# Side-chain swaps in an antibody against PMI1171

The target was the YcgL domain-containing protein PMI1171 from Proteus mirabilis.

Target sequence: MKMICAIYRSTKRDQTYLYIEKKDDFSRIPEELLQSFGEPQFAMLLDLAQRQRLANADIEKVKQALTDQGFYLQVPPPVESMLNAYLDELKNSEKTE

Starting antibody Fv, numbered sequentially along each chain: VH: QVQLQESGPGLVKPSETLSLTCTVSGFSLTGYNLHWVRQAPGKGLEWLGVITLLGYIDYNTPFTSRLTISVDTSKNQFSLKLSSVTAADTAVYYCARDDSIGIVHWGQGTLVTVSS VL: EIVLTQSPDFQSVTPKEKVTITCRASQSVEEMLHWYQQKPDQSPKLLIKHTSTLASGIPSRFSGSGSGTDFTLTINSLEAEDAATYYCQQSLDGGVTFGQGTKLEIK

Here is the predicted structure of the unmutated complex.
Amino acid sequence: MKMICAIYRSTKRDQTYLYIEKKDDFSRIPEELLQSFGEPQFAMLLDLAQRQRLANADIEKVKQALTDQGFYLQVPPPVESMLNAYLDELKNSEKTE
Amino acid sequence: QVQLQESGPGLVKPSETLSLTCTVSGFSLTGYNLHWVRQAPGKGLEWLGVITLLGYIDYNTPFTSRLTISVDTSKNQFSLKLSSVTAADTAVYYCARDDSIGIVHWGQGTLVTVSS
Amino acid sequence: EIVLTQSPDFQSVTPKEKVTITCRASQSVEEMLHWYQQKPDQSPKLLIKHTSTLASGIPSRFSGSGSGTDFTLTINSLEAEDAATYYCQQSLDGGVTFGQGTKLEIK
Repeated sequence: MKMICAIYRSTKRDQTYLYIEKKDDFSRIPEELLQSFGEPQFAMLLDLAQRQRLANADIEKVKQALTDQGFYLQVPPPVESMLNAYLDELKNSEKTE
Repeated sequence: QVQLQESGPGLVKPSETLSLTCTVSGFSLTGYNLHWVRQAPGKGLEWLGVITLLGYIDYNTPFTSRLTISVDTSKNQFSLKLSSVTAADTAVYYCARDDSIGIVHWGQGTLVTVSS
Repeated sequence: EIVLTQSPDFQSVTPKEKVTITCRASQSVEEMLHWYQQKPDQSPKLLIKHTSTLASGIPSRFSGSGSGTDFTLTINSLEAEDAATYYCQQSLDGGVTFGQGTKLEIK
């Protein structure tokens, strides 16, 4: 079974992506969300049935949102998580030199 | 101006690890699909793997046991390590950015020779 | 795993003639099929994106068609500068698969 979705990059917000059911069909996206998202830039097609997980999103929530409302909005990871990853890199850098 | 540039040793001994770095400029690594592709002399293009804009890494099936792709966003670099190399791994190695309209931005390519 | 099979592997062609190269995918790639030209000692150059759209700066003698699993690159009236190797490439799921290539040379 295939579950193809189209993924768009936000022109206004970094690391912000919009998943929709069909390429170039934004009819199910609230207008206020599109305004804050900016002009969508097509990024890729993805078959969600071929994957068990995504790196920065819960794949089951993505599938459910596409089914229920026709879109999923992915936002950047929380700032604390990004800080922890940065601090771990600093520790490794000091250790290797 | 979008640029990608491969760097690393041009000669690697059999059974060792081939290590290459792609340094990018003119764009942020995040938000794009970033690929490694190689071409053995006289042969076709062979895709090695990708770091996708969604943050996951995929490898071409024959390479899943030997290939590691990684990213260092603070240095605008992404890297390739290919372990246990043989003469069959002699190739020109490209890094490339996928603009969702196909791969328009390719590095210059770097020849890596696997030889004793 | 998606496999792309091109046909033919090699073709020797007279200038001004029409050339057709096919690419068959082992499963549907939707419209995410691209064509590249590569000349010796150069990086590949994008010709056709998303099945049928010409890339910027590409002459109109190049065209693409097809859907799903069967795709065609056409060169209408071959020129000497078109002697090169041509690759199809798919980009479904963010991955990349290349066909094995088709080498064209001038008789």

Every structure and binding effect described here was predicted by computation, and none was measured.

## 1. Heavy-chain G31R

G31R put arginine into CDR-H1, and predicted affinity was higher. The backbone hydrogen bond to target Arg9 survived, but two positive charges now sat close together, and heavy-chain Tyr32 stopped packing against Arg9. These contacts did not explain the gain. The candidate became the baseline.

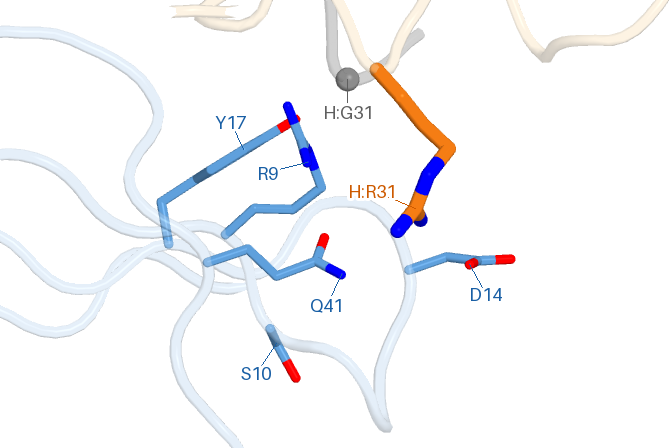
Heavy-chain G31R, with the old residue gray, the new one orange, and target residues including Arg9, Asp14 and Tyr17 blue. The close-ups each come from a single predicted structure, whose polar contacts are dashed; some don't hold up in repeat predictions, and the text doesn't count them.

## 2. Heavy-chain Y56D

With Y56D in CDR-H2, predicted affinity was higher than the baseline's. Tyrosine had rested against target Arg51. Aspartate formed a salt bridge with it, touched target Leu54 and hydrogen-bonded to the backbone of target Ala55. A short, acidic side chain seemed better matched to these partners, although contacts also shifted elsewhere. The swap joined G31R in the baseline.

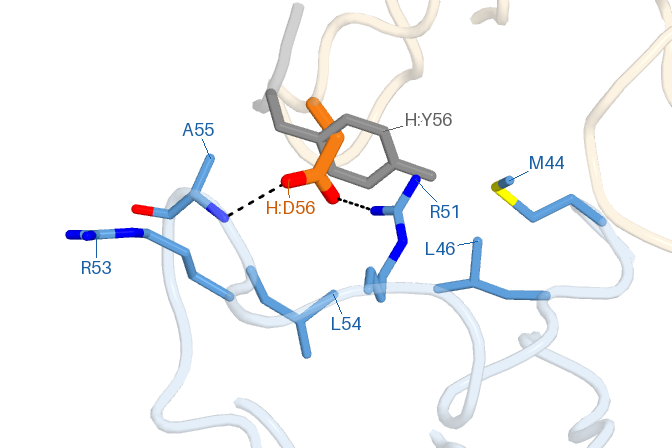
Heavy-chain Y56D beside target Arg51, Leu54 and Ala55.

## 3. Heavy-chain S100Y

The CDR-H3 swap S100Y gave lower predicted affinity. Serine had hydrogen-bonded to the backbone of target Phe42 and Ala43. Tyrosine lost those bonds, while adding one to target Arg9 and packing against target Gln41. Its ring may have been too bulky to sit so close to the strand.

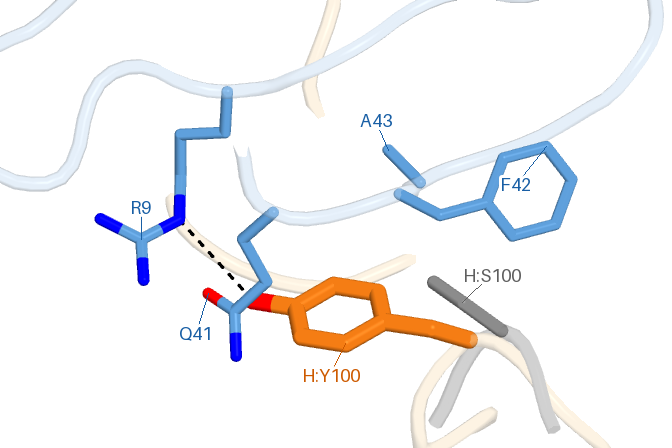
Heavy-chain S100Y with target Arg9, Gln41, Phe42 and Ala43.

## 4. Light-chain G94Y

After G94Y in CDR-L3, predicted affinity was lower. Glycine had made a backbone-to-backbone hydrogen bond with target Leu45, which tyrosine traded for packing against target Met44, Leu46 and Arg51. Glycine's flexibility may have let the loop meet the strand in a way that extra packing could not replace.

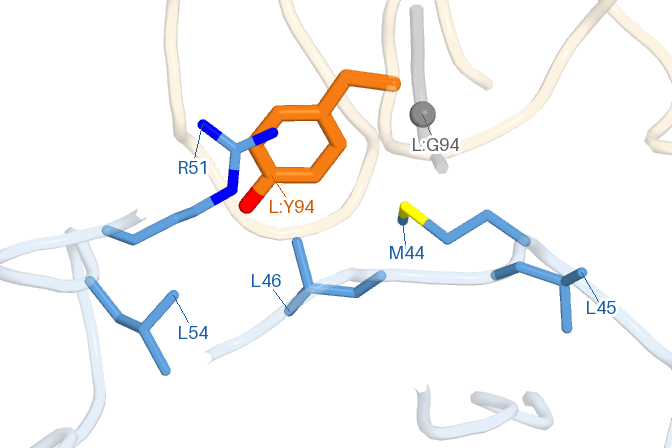
Light-chain G94Y near target Met44, Leu45, Leu46 and Arg51.

## 5. Heavy-chain T52S

T52S removed a methyl group from CDR-H2 and left predicted affinity lower. Both threonine and serine lay against target Met44, so the contacts offered no clear cause. The methyl may have made a snugger fit with the nonpolar methionine.

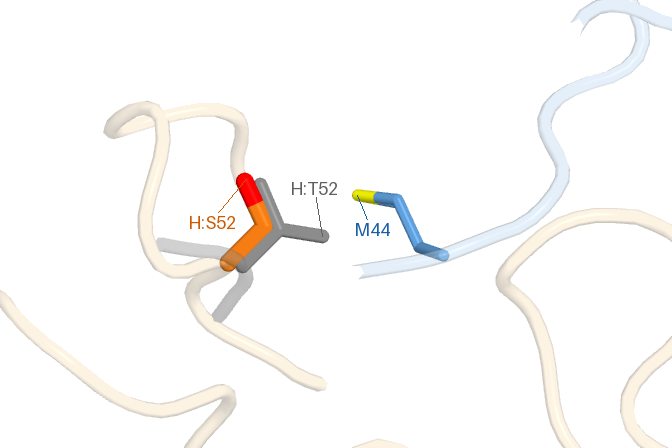
Heavy-chain T52S next to target Met44.

## 6. Heavy-chain D56T

The candidate carrying D56T in CDR-H2 had lower predicted affinity. Threonine still touched target Leu54, but lacked aspartate's salt bridge to target Arg51 and hydrogen bond to target Ala55. A neutral hydroxyl apparently could not stand in for the carboxylate.

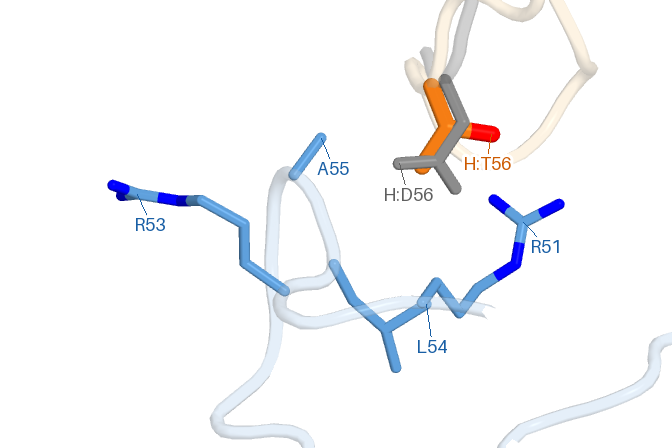
Heavy-chain D56T with target Arg51, Leu54 and Ala55.

## 7. Light-chain D93H

D93H placed histidine in CDR-L3, and predicted affinity came out lower. Aspartate had sat near the like charge of target Asp47, whereas histidine made no lasting contact with the target. Removing a repulsion would ordinarily help, so the contacts left this result unexplained.

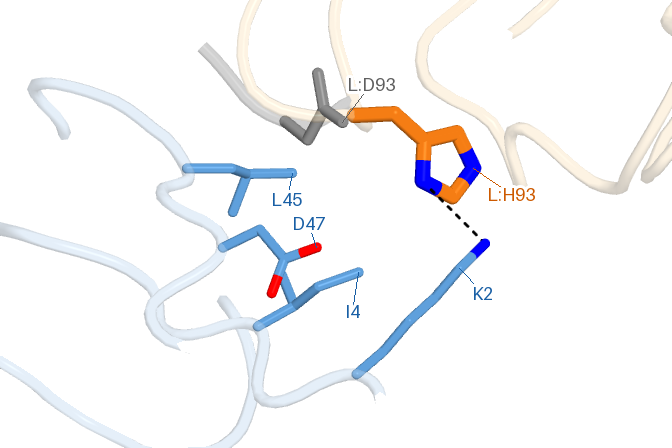
Light-chain D93H near target Lys2, Ile4, Leu45 and Asp47.

## 8. Heavy-chain L53W

With L53W in CDR-H2, predicted affinity was far lower. Leucine had nestled against target Tyr17 and Ala43. Tryptophan also reached target Ile7 and Met44, while heavy-chain Thr52 lost its own contact with Met44. The large ring probably crowded the site, so touching more residues did not mean fitting better.

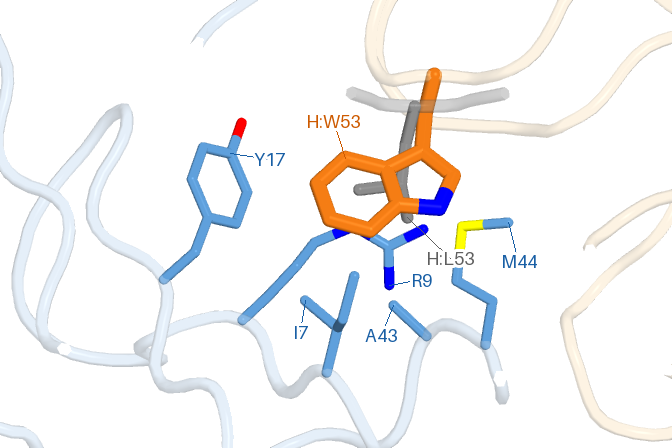
Heavy-chain L53W among target Ile7, Tyr17, Ala43 and Met44.

## 9. Heavy-chain L53G

L53G removed the same side chain altogether, giving far lower predicted affinity. Leucine had covered target Tyr17 and Ala43, but the glycine candidate could not be placed reliably on the target, leaving its contacts unknown. Together with tryptophan, it suggested a need for a medium-sized nonpolar residue.

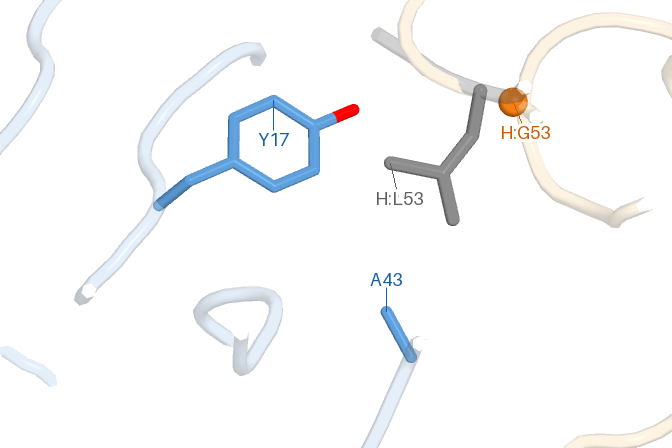
Heavy-chain L53G with target Tyr17 and Ala43.

## 10. Light-chain D93G

The CDR-L3 swap D93G left predicted affinity essentially unchanged. Glycine removed the negative charge near target Asp47 and made a backbone hydrogen bond with target Leu45, to no net benefit. Aspartate thus seemed dispensable, though histidine had been a poorer substitute. The baseline kept its aspartate.

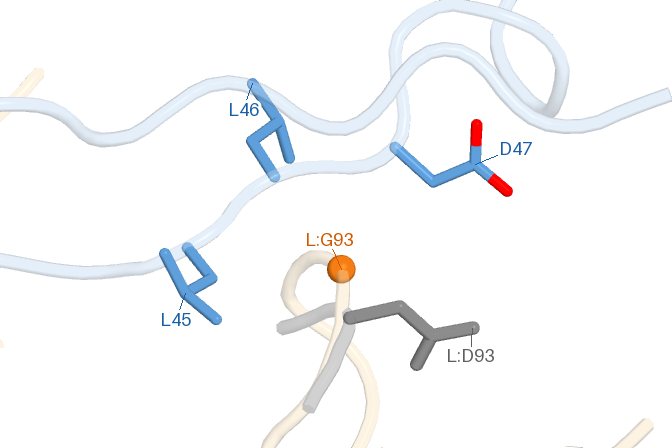
Light-chain D93G alongside target Leu45, Leu46 and Asp47.

## 11. Heavy-chain D58L

For D58L in CDR-H2, predicted affinity was lower. Aspartate's salt bridge with target Arg51 gave way to simple packing by leucine. Since the two side chains are broadly alike in shape, the lost charge pairing was the likely cause.

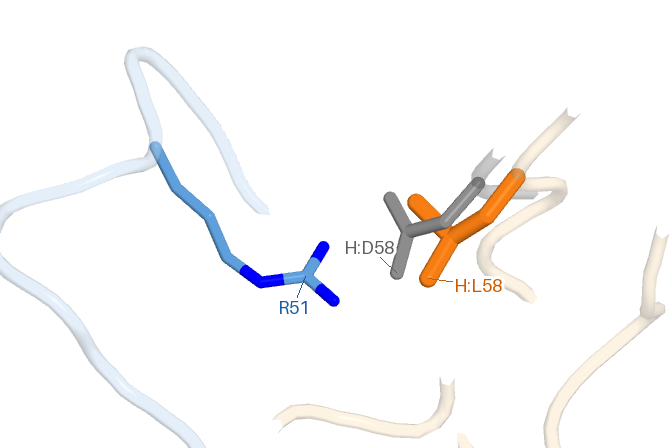
Heavy-chain D58L beside target Arg51.

## 12. Heavy-chain S100W

S100W brought tryptophan into CDR-H3, and predicted affinity was far lower. The ring lay against target Gln41, Phe42 and Ala43 without serine's hydrogen bonds to the backbone. As with tyrosine, bulk seemed unwelcome, and a new salt bridge between heavy-chain Arg31 and target Asp14 did not compensate.

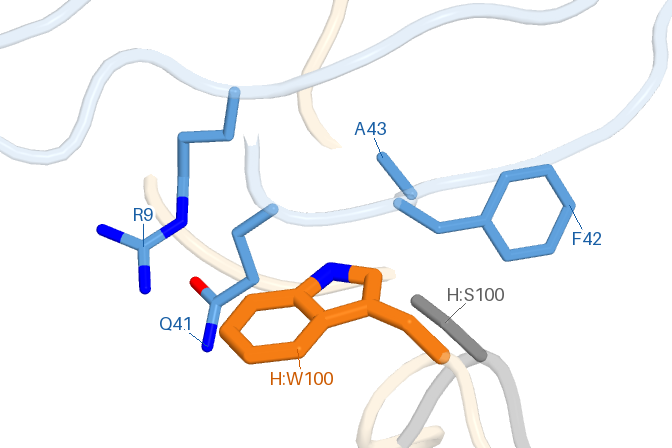
Heavy-chain S100W near target Gln41, Phe42 and Ala43.

## 13. Heavy-chain D56V

D56V in CDR-H2 produced far lower predicted affinity. Valine only grazed target Arg51, giving up the salt bridge, the packing with target Leu54 and the hydrogen bond to target Ala55. Similarly shaped threonine had cost less, suggesting that polarity mattered here as well as charge.

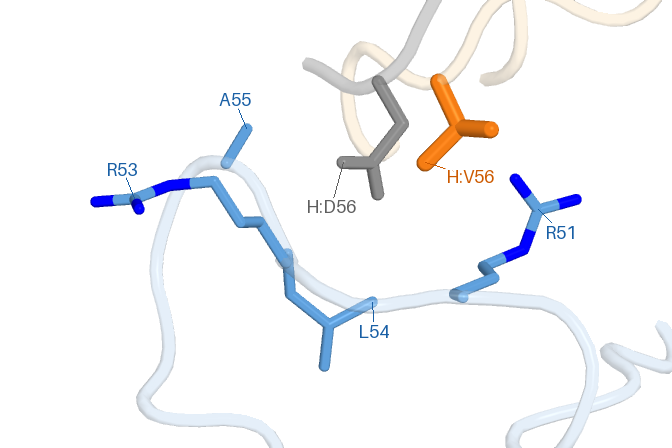
Heavy-chain D56V with target Arg51, Leu54 and Ala55.

## 14. Heavy-chain N33F

When N33F put phenylalanine into CDR-H1, predicted affinity was lower. Asparagine had lightly brushed target Ala43 and Met44. Phenylalanine packed against Met44, but heavy-chain Thr52 lost that contact and heavy-chain Ser100 lost its hydrogen bond to target Phe42. The ring may have displaced its neighbours.

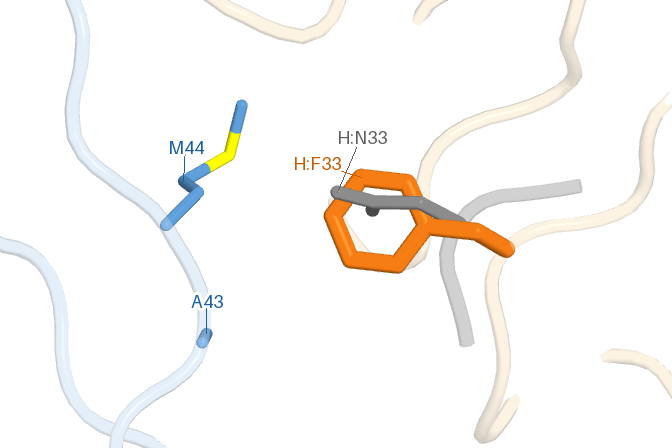
Heavy-chain N33F next to target Ala43 and Met44.

## 15. Heavy-chain L54G

The candidate with L54G in CDR-H2 had far lower predicted affinity. Glycine preserved the backbone hydrogen bond to target Asn56, but leucine's packing against target Ile7 and Tyr17 disappeared. That nonpolar contact was probably a major part of what the position contributed.

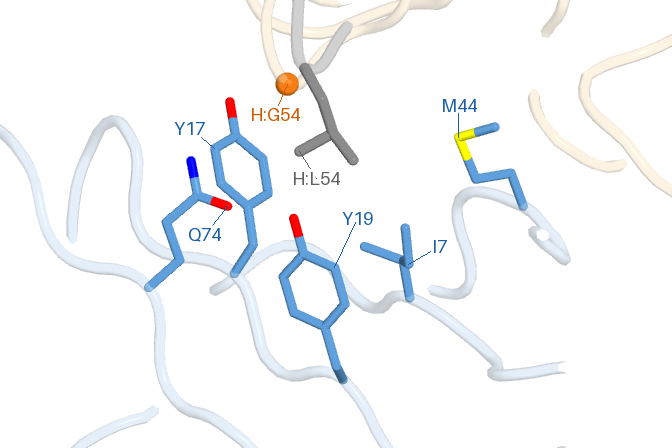
Heavy-chain L54G near target Ile7, Tyr17 and Tyr19.

## 16. Heavy-chain S100M

With S100M in CDR-H3, predicted affinity was far lower. Methionine touched target Gln41 and Phe42, but lost serine's bonds to the target backbone and its packing against target Ala43. A flexible chain thus fared no better than the rings, pointing to a preference for a small residue.

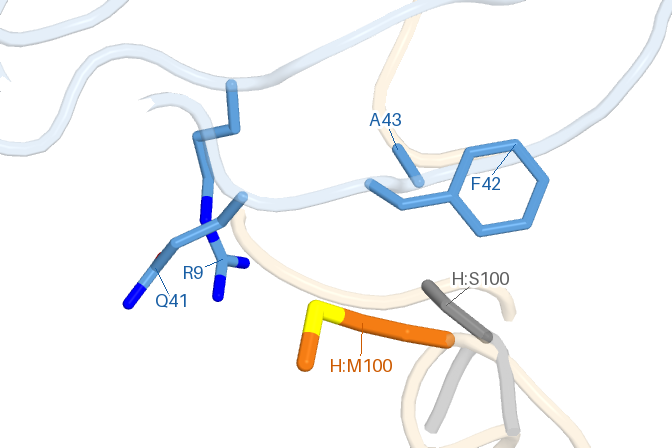
Heavy-chain S100M beside target Gln41, Phe42 and Ala43.

## 17. Heavy-chain I101G

I101G removed a side chain from CDR-H3, and predicted affinity was higher. Isoleucine had made no consistent target contact, and glycine only skimmed target Ala43, so the effect was probably indirect. Heavy-chain Tyr32 and Leu53 gained packing against target Arg9, and the Leu53 backbone hydrogen-bonded to target Tyr17. Meanwhile, heavy-chain Ser100 lost its bond to target Phe42 and its packing against Ala43. A smaller, more flexible residue may have let the loops resettle. The swap was kept.

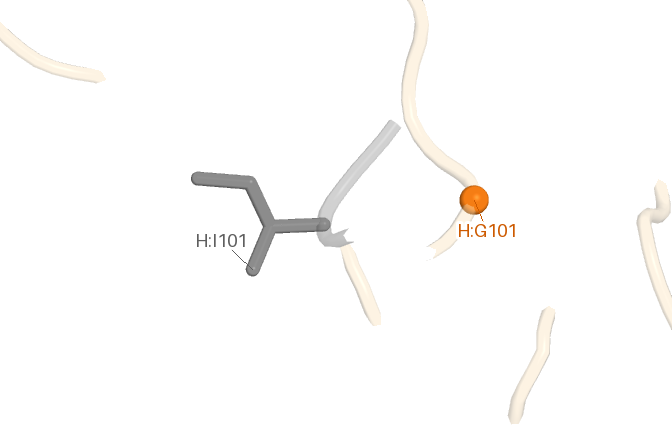
Heavy-chain I101G, with the old binder laid onto the new pose and no target residue close enough to draw.

## The resulting design

The best candidate overall carried heavy-chain G31R+Y56D+I101G. Its predicted affinity was far higher than that of the start, and its interface was modelled with confidence.

Final sequence: VH: QVQLQESGPGLVKPSETLSLTCTVSGFSLTRYNLHWVRQAPGKGLEWLGVITLLGDIDYNTPFTSRLTISVDTSKNQFSLKLSSVTAADTAVYYCARDDSGGIVHWGQGTLVTVSS VL: EIVLTQSPDFQSVTPKEKVTITCRASQSVEEMLHWYQQKPDQSPKLLIKHTSTLASGIPSRFSGSGSGTDFTLTINSLEAEDAATYYCQQSLDGGVTFGQGTKLEIK

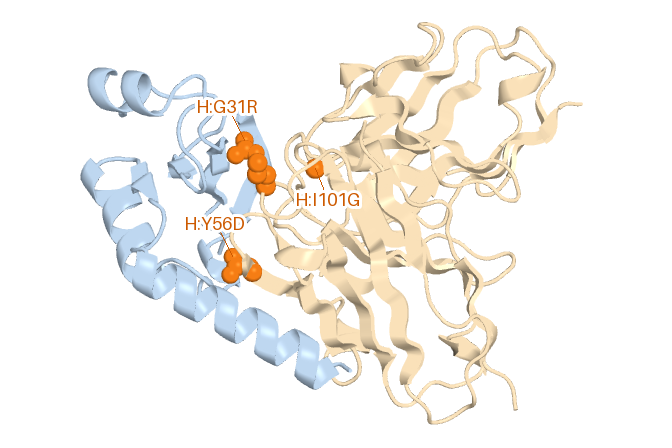
The whole final complex, with the target pale blue, the binder pale orange and the side chains that differ from the start as orange spheres.

## What the predictions favored

The predictions favored a closely fitted nonpolar centre in CDR-H2. Heavy-chain Leu53 and Leu54 covered the target patch around Ile7, Tyr17 and Ala43, with heavy-chain Thr52 against target Met44. Replacing either leucine with glycine, or enlarging Leu53 to tryptophan, was very costly.

Near target Arg51, they favored aspartate at heavy-chain positions 56 and 58 over every neutral residue tried. In the final model, Asp58 held its salt bridge, while Asp56 kept only its contacts with target Leu54 and Ala55. Light-chain Asp93 also paired with Arg51 there, although glycine had served about as well earlier.

Along the target strand from Phe42 to Leu45, they favored small residues: heavy-chain Asn33, Ser100 and Gly101, and light-chain Gly94. Arginine was preferred to glycine at heavy-chain position 31, for no evident reason. The swaps to avoid were those that trimmed the nonpolar centre, neutralized the heavy-chain aspartates or set bulky side chains against this strand, even when they added contacts.